Client: The target is a transcriptional regulator, the AbiEi antitoxin of a Type IV TA system from the Microgenomates group, possibly just one domain of it.

Target sequence: MKNLTYSLNKLPQTVFTTREIALILGETNSDIVKSKINYYVKRGEIFALRRGMYAKDSTFSECEMITKLYTPSYISFETILSKNGVVFQYDSRIHAASYLTREITVGTIKIYYKKIKAEILTNPMGIGYENYFPEATVERAFLDTIYCYGKRQFDNVEPIDFEKCEDMLSIYEEKITKEDIQSYAHNK

Starting minibinder: MSDEEIIEIALRLYQDLKQIAALIVVKRSQDDDGDPDTIPKMISKSEDAALKITIALLRELRKAAQQ

Folding the sequences together gives this model.
Amino acid sequence: MKNLTYSLNKLPQTVFTTREIALILGETNSDIVKSKINYYVKRGEIFALRRGMYAKDSTFSECEMITKLYTPSYISFETILSKNGVVFQYDSRIHAASYLTREITVGTIKIYYKKIKAEILTNPMGIGYENYFPEATVERAFLDTIYCYGKRQFDNVEPIDFEKCEDMLSIYEEKITKEDIQSYAHNK
Amino acid sequence: MSDEEIIEIALRLYQDLKQIAALIVVKRSQDDDGDPDTIPKMISKSEDAALKITIALLRELRKAAQQ
Repeated sequence: MKNLTYSLNKLPQTVFTTREIALILGETNSDIVKSKINYYVKRGEIFALRRGMYAKDSTFSECEMITKLYTPSYISFETILSKNGVVFQYDSRIHAASYLTREITVGTIKIYYKKIKAEILTNPMGIGYENYFPEATVERAFLDTIYCYGKRQFDNVEPIDFEKCEDMLSIYEEKITKEDIQSYAHNK
Repeated sequence: MSDEEIIEIALRLYQDLKQIAALIVVKRSQDDDGDPDTIPKMISKSEDAALKITIALLRELRKAAQQ
């Protein structure tokens, strides 16, 4: 039987909860799982990010941690808009949508969870998992931002596919209109 | 099927079960009395259930692979 470090290194994920490690070990006894985790942490083979959450190494994906800390959640808003060149203003916080509004810090990582209506939070349109965490497309993040914060100016709307935005309007019921989207598309 | 492939499948299944359960909890709880601890407690219970189911499946897949 191969050890935990070997198993984790074969997986593409970089952050694991205690329950996920229990699964990888195939172990139902929580005390045994915690004892094994402590063994690997003491040896420096995995890293404790906080109680119940562990990283493969120091290059772990912060967004994997963030979206596992409060579930359900997905990365959205300024984080996605900035990543895609839609907004230029720096914000050191990583922004996620979830069922509560909360600002927390884990180590040096500043996190902002923004409450969004349950019907929106639970809709899978425009949410991808290519990076092993739930992440909004630039179009979904654009619409989430308008829904939560109102219409505003953006630094660069060139990366946004406004046909995709129109296809997702039903997520927001009637709170965002086709005309709202078209006004931004004319500025492209 | 290798043990690594079995583990990866099981981990994905666990994450999907957890996500579905969390979505159901959130939709059901939006009309409750607003107890701030209801959602975290229900999510924790659903994660425990998802874990038990998935470990049982992992063990069966490992048995089958040793044939």

The structures and binding effects discussed here may be plausible, but they are computed, not measured.

The first step is Pro36Asp, at a binder loop residue with no steady target contact. How would binding shift?

Consultant: It would probably strengthen, so this becomes the working design. Asp36 makes no steady contact either, though binder Leu11 now packs against target Leu11. Any benefit is presumably indirect, perhaps through how the loop positions the helices.

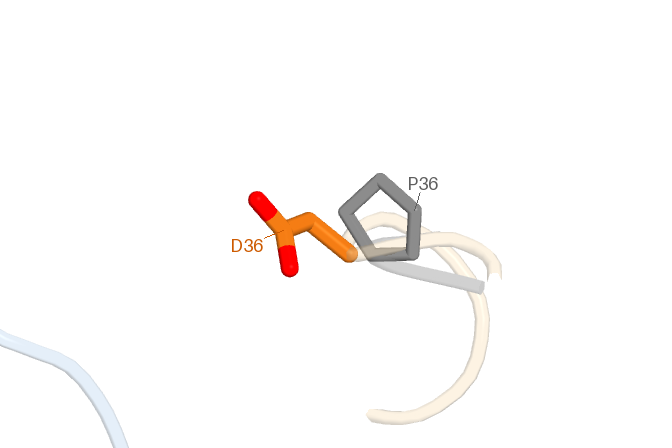
Pro36Asp, with the old side chain gray and the new one orange; target residues, blue in close-ups, are too distant to appear. Here and below, any dashes link polar atoms that lie close in one sampled model; the text follows the consensus of the predictions, so the two can differ.

Client: Neighboring binder Asp37 also has no lasting target contact. Is Asp37Glu harmful or helpful?

Consultant: Neither; it is predicted to be roughly neutral and is not kept. Glu37 retains the charge and likewise stays clear of the target.

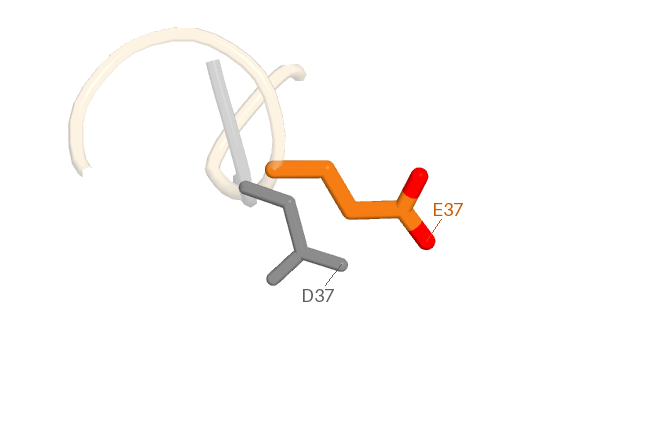
Asp37Glu, with no target residue near enough to draw.

Client: Ile55, in the binder's second helix, packs against target Leu23, Gly26 and Thr28. Is binding worse after Ile55Tyr?

Consultant: Yes, it is predicted to be far worse. Tyr55 adds hydrogen bonds to the backbone of target Ala22 and Glu27, but those from binder Glu4 to target Tyr6 and binder Arg59 to target Gly26 disappear. The bulky ring may shift the binder's seating.

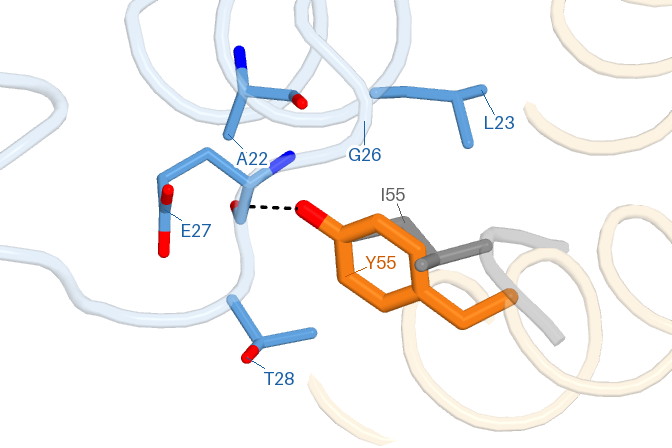
Ile55Tyr with target Ala22, Leu23, Gly26, Glu27 and Thr28.

Client: Binder Lys27, in the first helix, lies against target Glu119, while binder Asp48, in the second, forms a salt bridge with target Arg19. What would you expect from Lys27Arg with Asp48Glu?

Consultant: Weaker binding, likely. Arg27 adds a hydrogen bond to target Thr122 and Glu48 keeps the bridge, but binder Ala10 loses target Leu23. The longer side chains may fit less well, though this step cannot separate their effects.

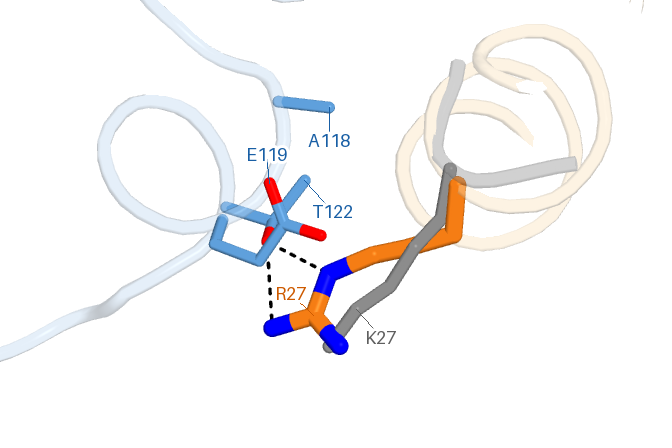
Lys27Arg with target Ala118, Glu119 and Thr122.

Client: Ala22, in the binder's first helix, rests on target Thr71 and Pro72. Is the Ala22Asp variant worse than the working design?

Consultant: No, it is predicted to be equivalent, and is set aside. Asp22 keeps that packing and hydrogen-bonds to target Thr71, while binder Gln30 loses target Ala118. Gains and losses may cancel.

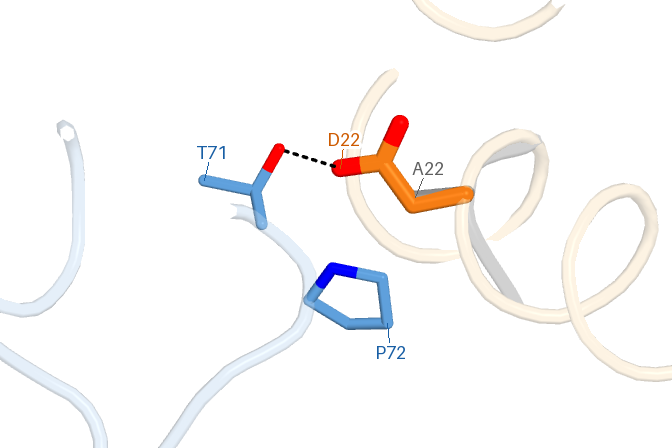
Ala22Asp with target Thr71 and Pro72.

Client: Binder Gln15, in the first helix, hydrogen-bonds to target Glu20, and binder Leu58, in the second, grazes target Leu23 and Gly26. Does Gln15His with Leu58Phe strengthen, weaken or preserve binding?

Consultant: It weakens it, by this estimate. His15 trades the hydrogen bond for packing on target Tyr129, and Phe58 only brushes target Leu23 and Ile24. Either the lost bond or the added bulk could be responsible.

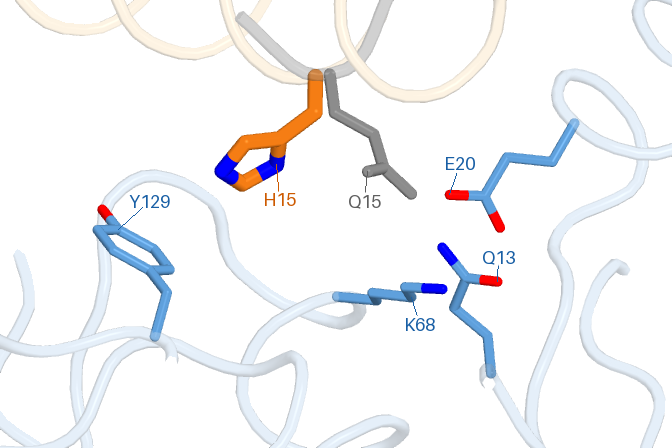
Gln15His with target Gln13, Glu20, Lys68 and Tyr129.

Client: Back to binder Asp48 and its bridge to target Arg19. How would binding shift with Asp48Glu alone?

Consultant: It would likely weaken. Here Glu48 hardly reaches target Arg19. The charge is unchanged, so the shorter aspartate probably places it better. This edit could also account for the earlier paired result.

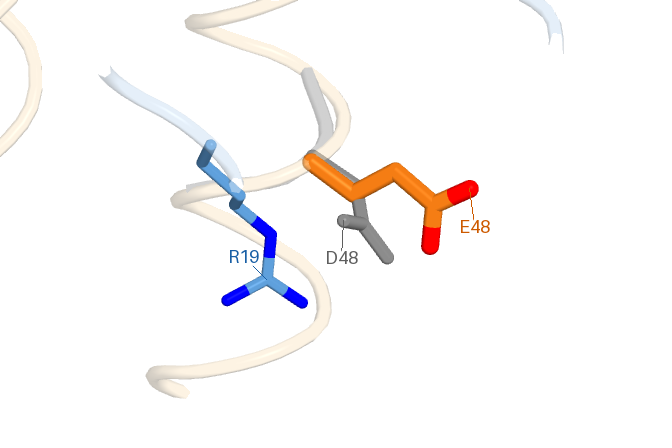
Asp48Glu with target Arg19.

Client: Is Leu58Asp, replacing the binder leucine that skims target Leu23 and Gly26, harmful or helpful?

Consultant: Very harmful, by prediction. Asp58 holds no steady target contact. Losing so light a touch hardly explains the drop; a charge beside a hydrophobic patch may be costly, and aspartate also favors helices less than leucine does.

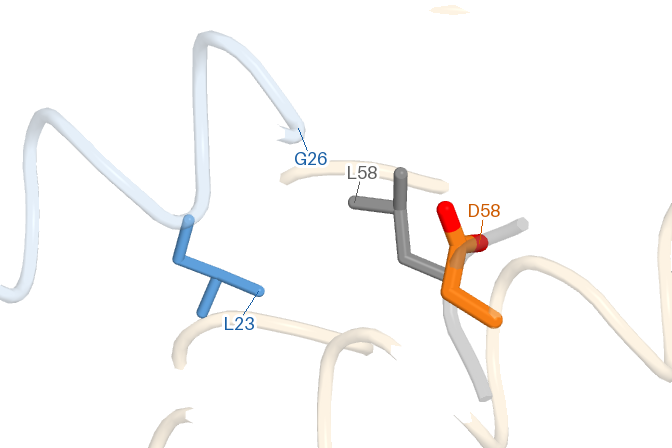
Leu58Asp with target Leu23 and Gly26.

Client: Arg62, late in the binder's second helix, lightly touches target Ile24, Leu25 and Gly26. Is binding worse after Arg62Phe?

Consultant: Yes, it is modelled as worse. Phe62 makes no stable contact, binder Glu4 loses its bond to target Tyr6, and binder Ala10 loses target Leu23. Arginine's long, polar side chain may better suit this helix end, where backbone carbonyls tend to be exposed.

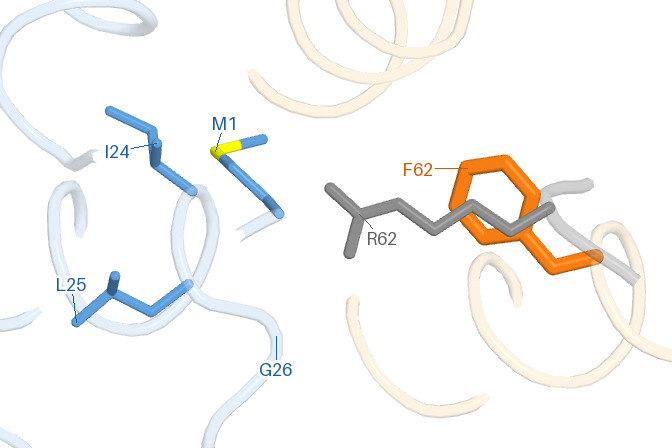
Arg62Phe with target Met1, Ile24, Leu25 and Gly26.

Client: The binder's own Leu23, in its first helix, packs on target Pro72 and Thr122. What would you expect from Leu23Val?

Consultant: Roughly unchanged binding, so the leucine stays. Val23 keeps target Thr122 but loses Pro72, suggesting that a smaller hydrophobic group suffices here.

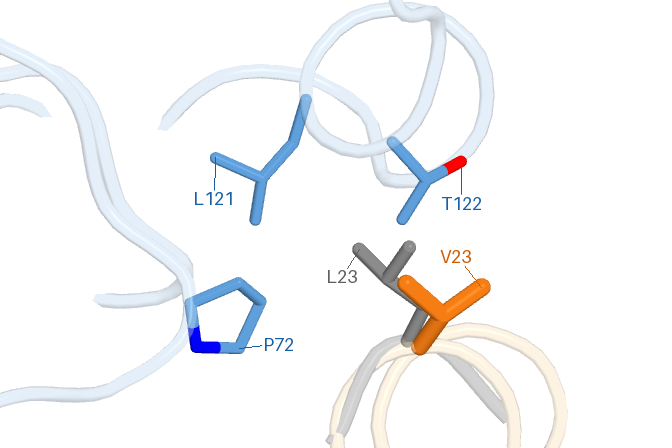
Leu23Val with target Pro72, Leu121 and Thr122.

Client: Returning to binder Arg62, beside target Ile24 to Gly26, is the Arg62Gln variant worse than the working design?

Consultant: Yes, it is predicted to be worse. Gln62 also loses touch with the target, and binder Glu4 again loses target Tyr6. Polarity alone seems insufficient; arginine's reach or charge probably matters.

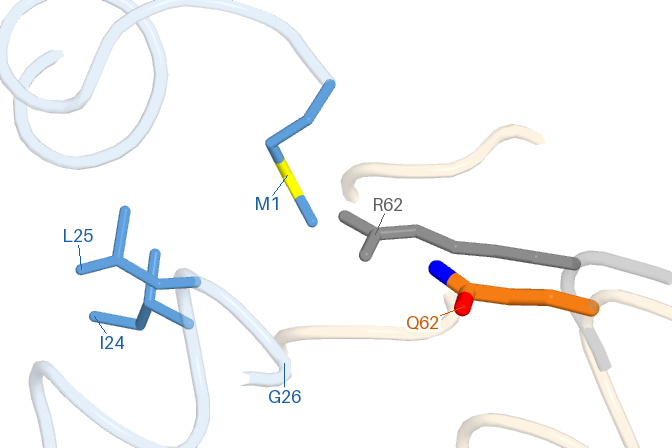
Arg62Gln with target Met1, Ile24, Leu25 and Gly26.

Client: Does Ile55Val, at the binder position resting on target Leu23, Gly26 and Thr28, strengthen, weaken or preserve binding?

Consultant: It preserves it, by this estimate, and is not adopted. Val55 keeps the same partners. Unlike tyrosine, a compact branched side chain appears to fit.

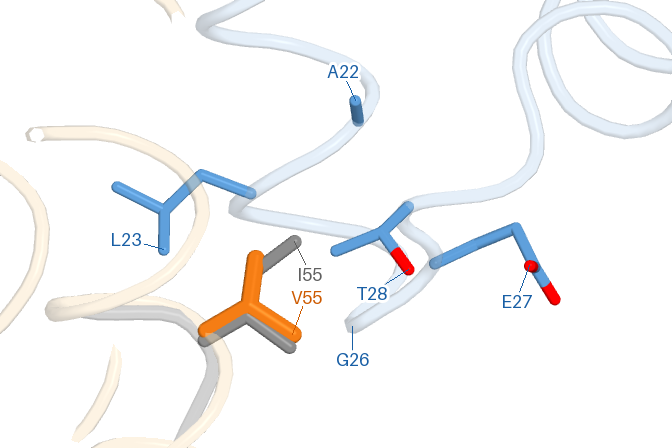
Ile55Val with target Ala22, Leu23, Gly26, Glu27 and Thr28.

Client: In the binder's first helix, Glu4 hydrogen-bonds to target Tyr6 and packs on Lys10, while binder Ala10 touches target Leu23. How would binding shift with Glu4Met and Ala10Thr?

Consultant: It would probably strengthen, and both edits join Pro36Asp in the working design. Met4 lies along target Tyr6, Ser7, Lys10 and Leu11, Thr10 keeps target Leu23, and binder Arg62 hydrogen-bonds to the backbone of target Ile24. Methionine's broader nonpolar packing may outweigh the lost hydrogen bond, but neither edit is tried alone.

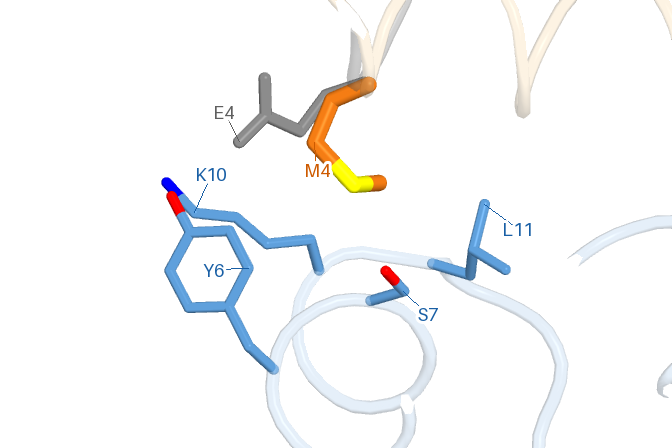
Glu4Met with target Tyr6, Ser7, Lys10 and Leu11.

Client: Binder Asp48 bridges to target Arg19, and binder Leu51, a turn along, packs on target Arg19 and Leu23. Is Asp48Leu with Leu51Val harmful or helpful?

Consultant: Very harmful, by prediction. No reliable binding arrangement emerges, so the new contacts are unknown. Removing the charge while shrinking a hydrophobic neighbor could undermine the hold on target Arg19, but the blame cannot be divided.

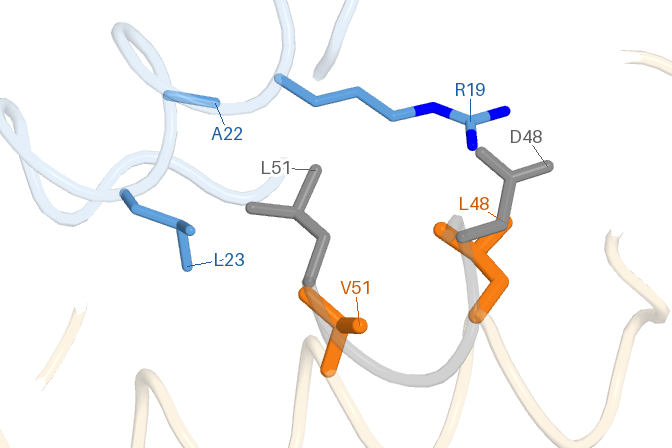
Leu51Val and Asp48Leu with target Arg19, Ala22 and Leu23.

Client: Glu47, in the binder's second helix, packs against target Arg19 and forms a salt bridge with it. Is binding worse after Glu47Arg?

Consultant: Yes, it is expected to be much worse. Arg47 finds a hydrogen bond to target Thr71 but puts a positive charge beside target Arg19. Swapping attraction for repulsion is the likely cause.

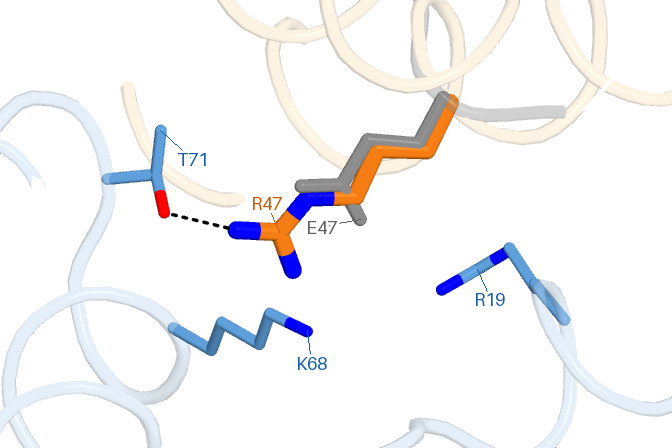
Glu47Arg with target Arg19, Lys68 and Thr71.

Client: Binder Ile55 now packs on target Ala22, Leu23 and Thr28. What would you expect from Ile55Val in this working design?

Consultant: Roughly unchanged binding again, so isoleucine remains. Val55 touches target Leu23, Gly26 and Thr28, while binder Leu51 picks up target Ala22. A new salt bridge from binder Asp33 to target Lys115 brings no evident net gain.

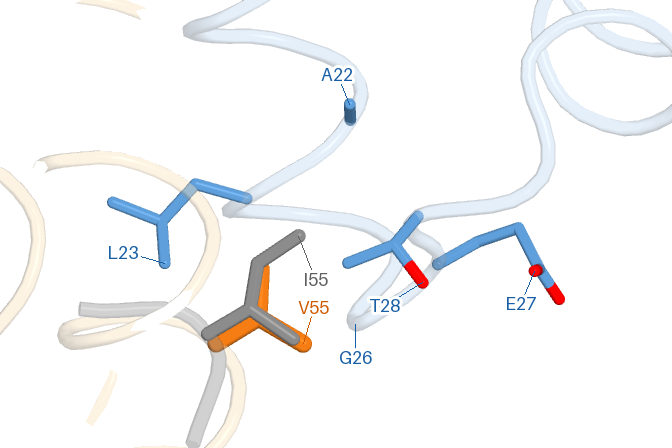
Ile55Val with target Ala22, Leu23, Gly26, Glu27 and Thr28.

Client: Gln19, in the binder's first helix, only brushes target Thr71, Pro72 and Tyr129. Is the Gln19Leu variant worse?

Consultant: No, it is modelled as equivalent and is not retained. Leu19 stays just as peripheral, probably too distant for its hydrophobicity to pay off.

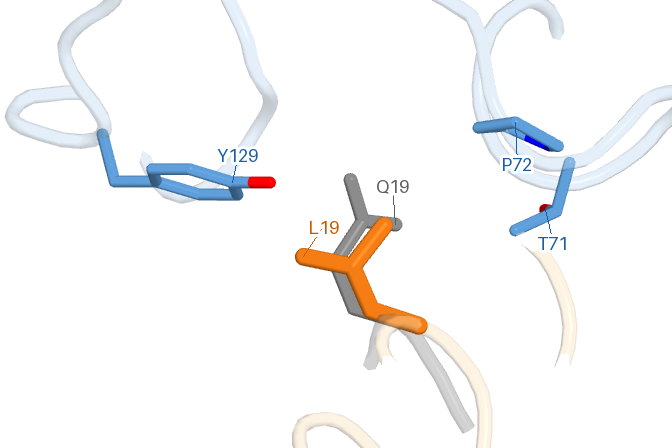
Gln19Leu with target Thr71, Pro72 and Tyr129.

Client: Ser44, in the binder's second helix, hydrogen-bonds to target Arg19. Does Ser44Asp strengthen, weaken or preserve binding?

Consultant: It preserves it, by this estimate, and serine stays. Asp44 makes a salt bridge and a backbone hydrogen bond with target Arg19. With binder Glu47 and Asp48 already there, another acid may add little.

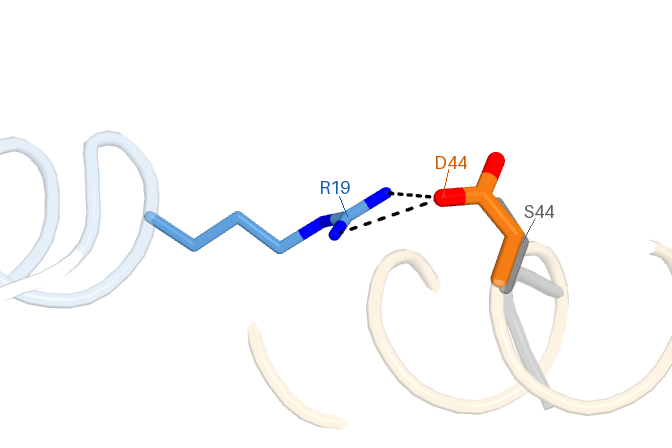
Ser44Asp with target Arg19.

Client: Which design comes out best?

Consultant: The one carrying Pro36Asp, Glu4Met and Ala10Thr, which has a confidently modelled interface and is predicted to bind better than the start.

Final sequence: MSDMEIIEITLRLYQDLKQIAALIVVKRSQDDDGDDDTIPKMISKSEDAALKITIALLRELRKAAQQ

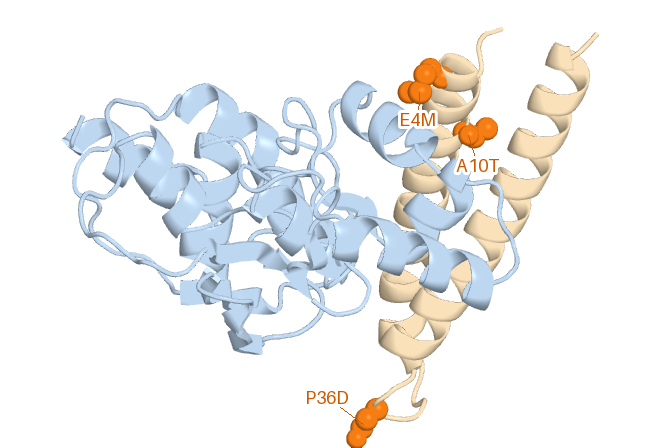
The final complex, target pale blue and binder pale orange, with side chains that differ from the start as orange spheres.

Client: What does this target want from a binder?

Consultant: The predictions favor acids around target Arg19: glutamate at binder position 47 and the shorter aspartate at 48, with serine or aspartate at 44. They also favor mostly nonpolar cover for target Leu23, supplied by binder Thr10, Leu11, Tyr14, Leu51, Thr54, Ile55 and Leu58, with valine acceptable at 55.

At the edges, they favor binder Arg62 near the target backbone, Met4 together with Thr10, and Asp36 in the loop. Binder Gln15 bonds to target Glu20, and binder Val26, Ile39 and Ile43 pack on target Tyr99, though none of these is varied alone. Binder positions 19, 22, 23 and 37 tolerate the substitutions tried.

They disfavor a positive charge at binder position 47, a bulky ring at 55, an acid at 58, and changing 48 and 51 together to leucine and valine. Extra hydrogen bonds or salt bridges do not by themselves improve predicted binding.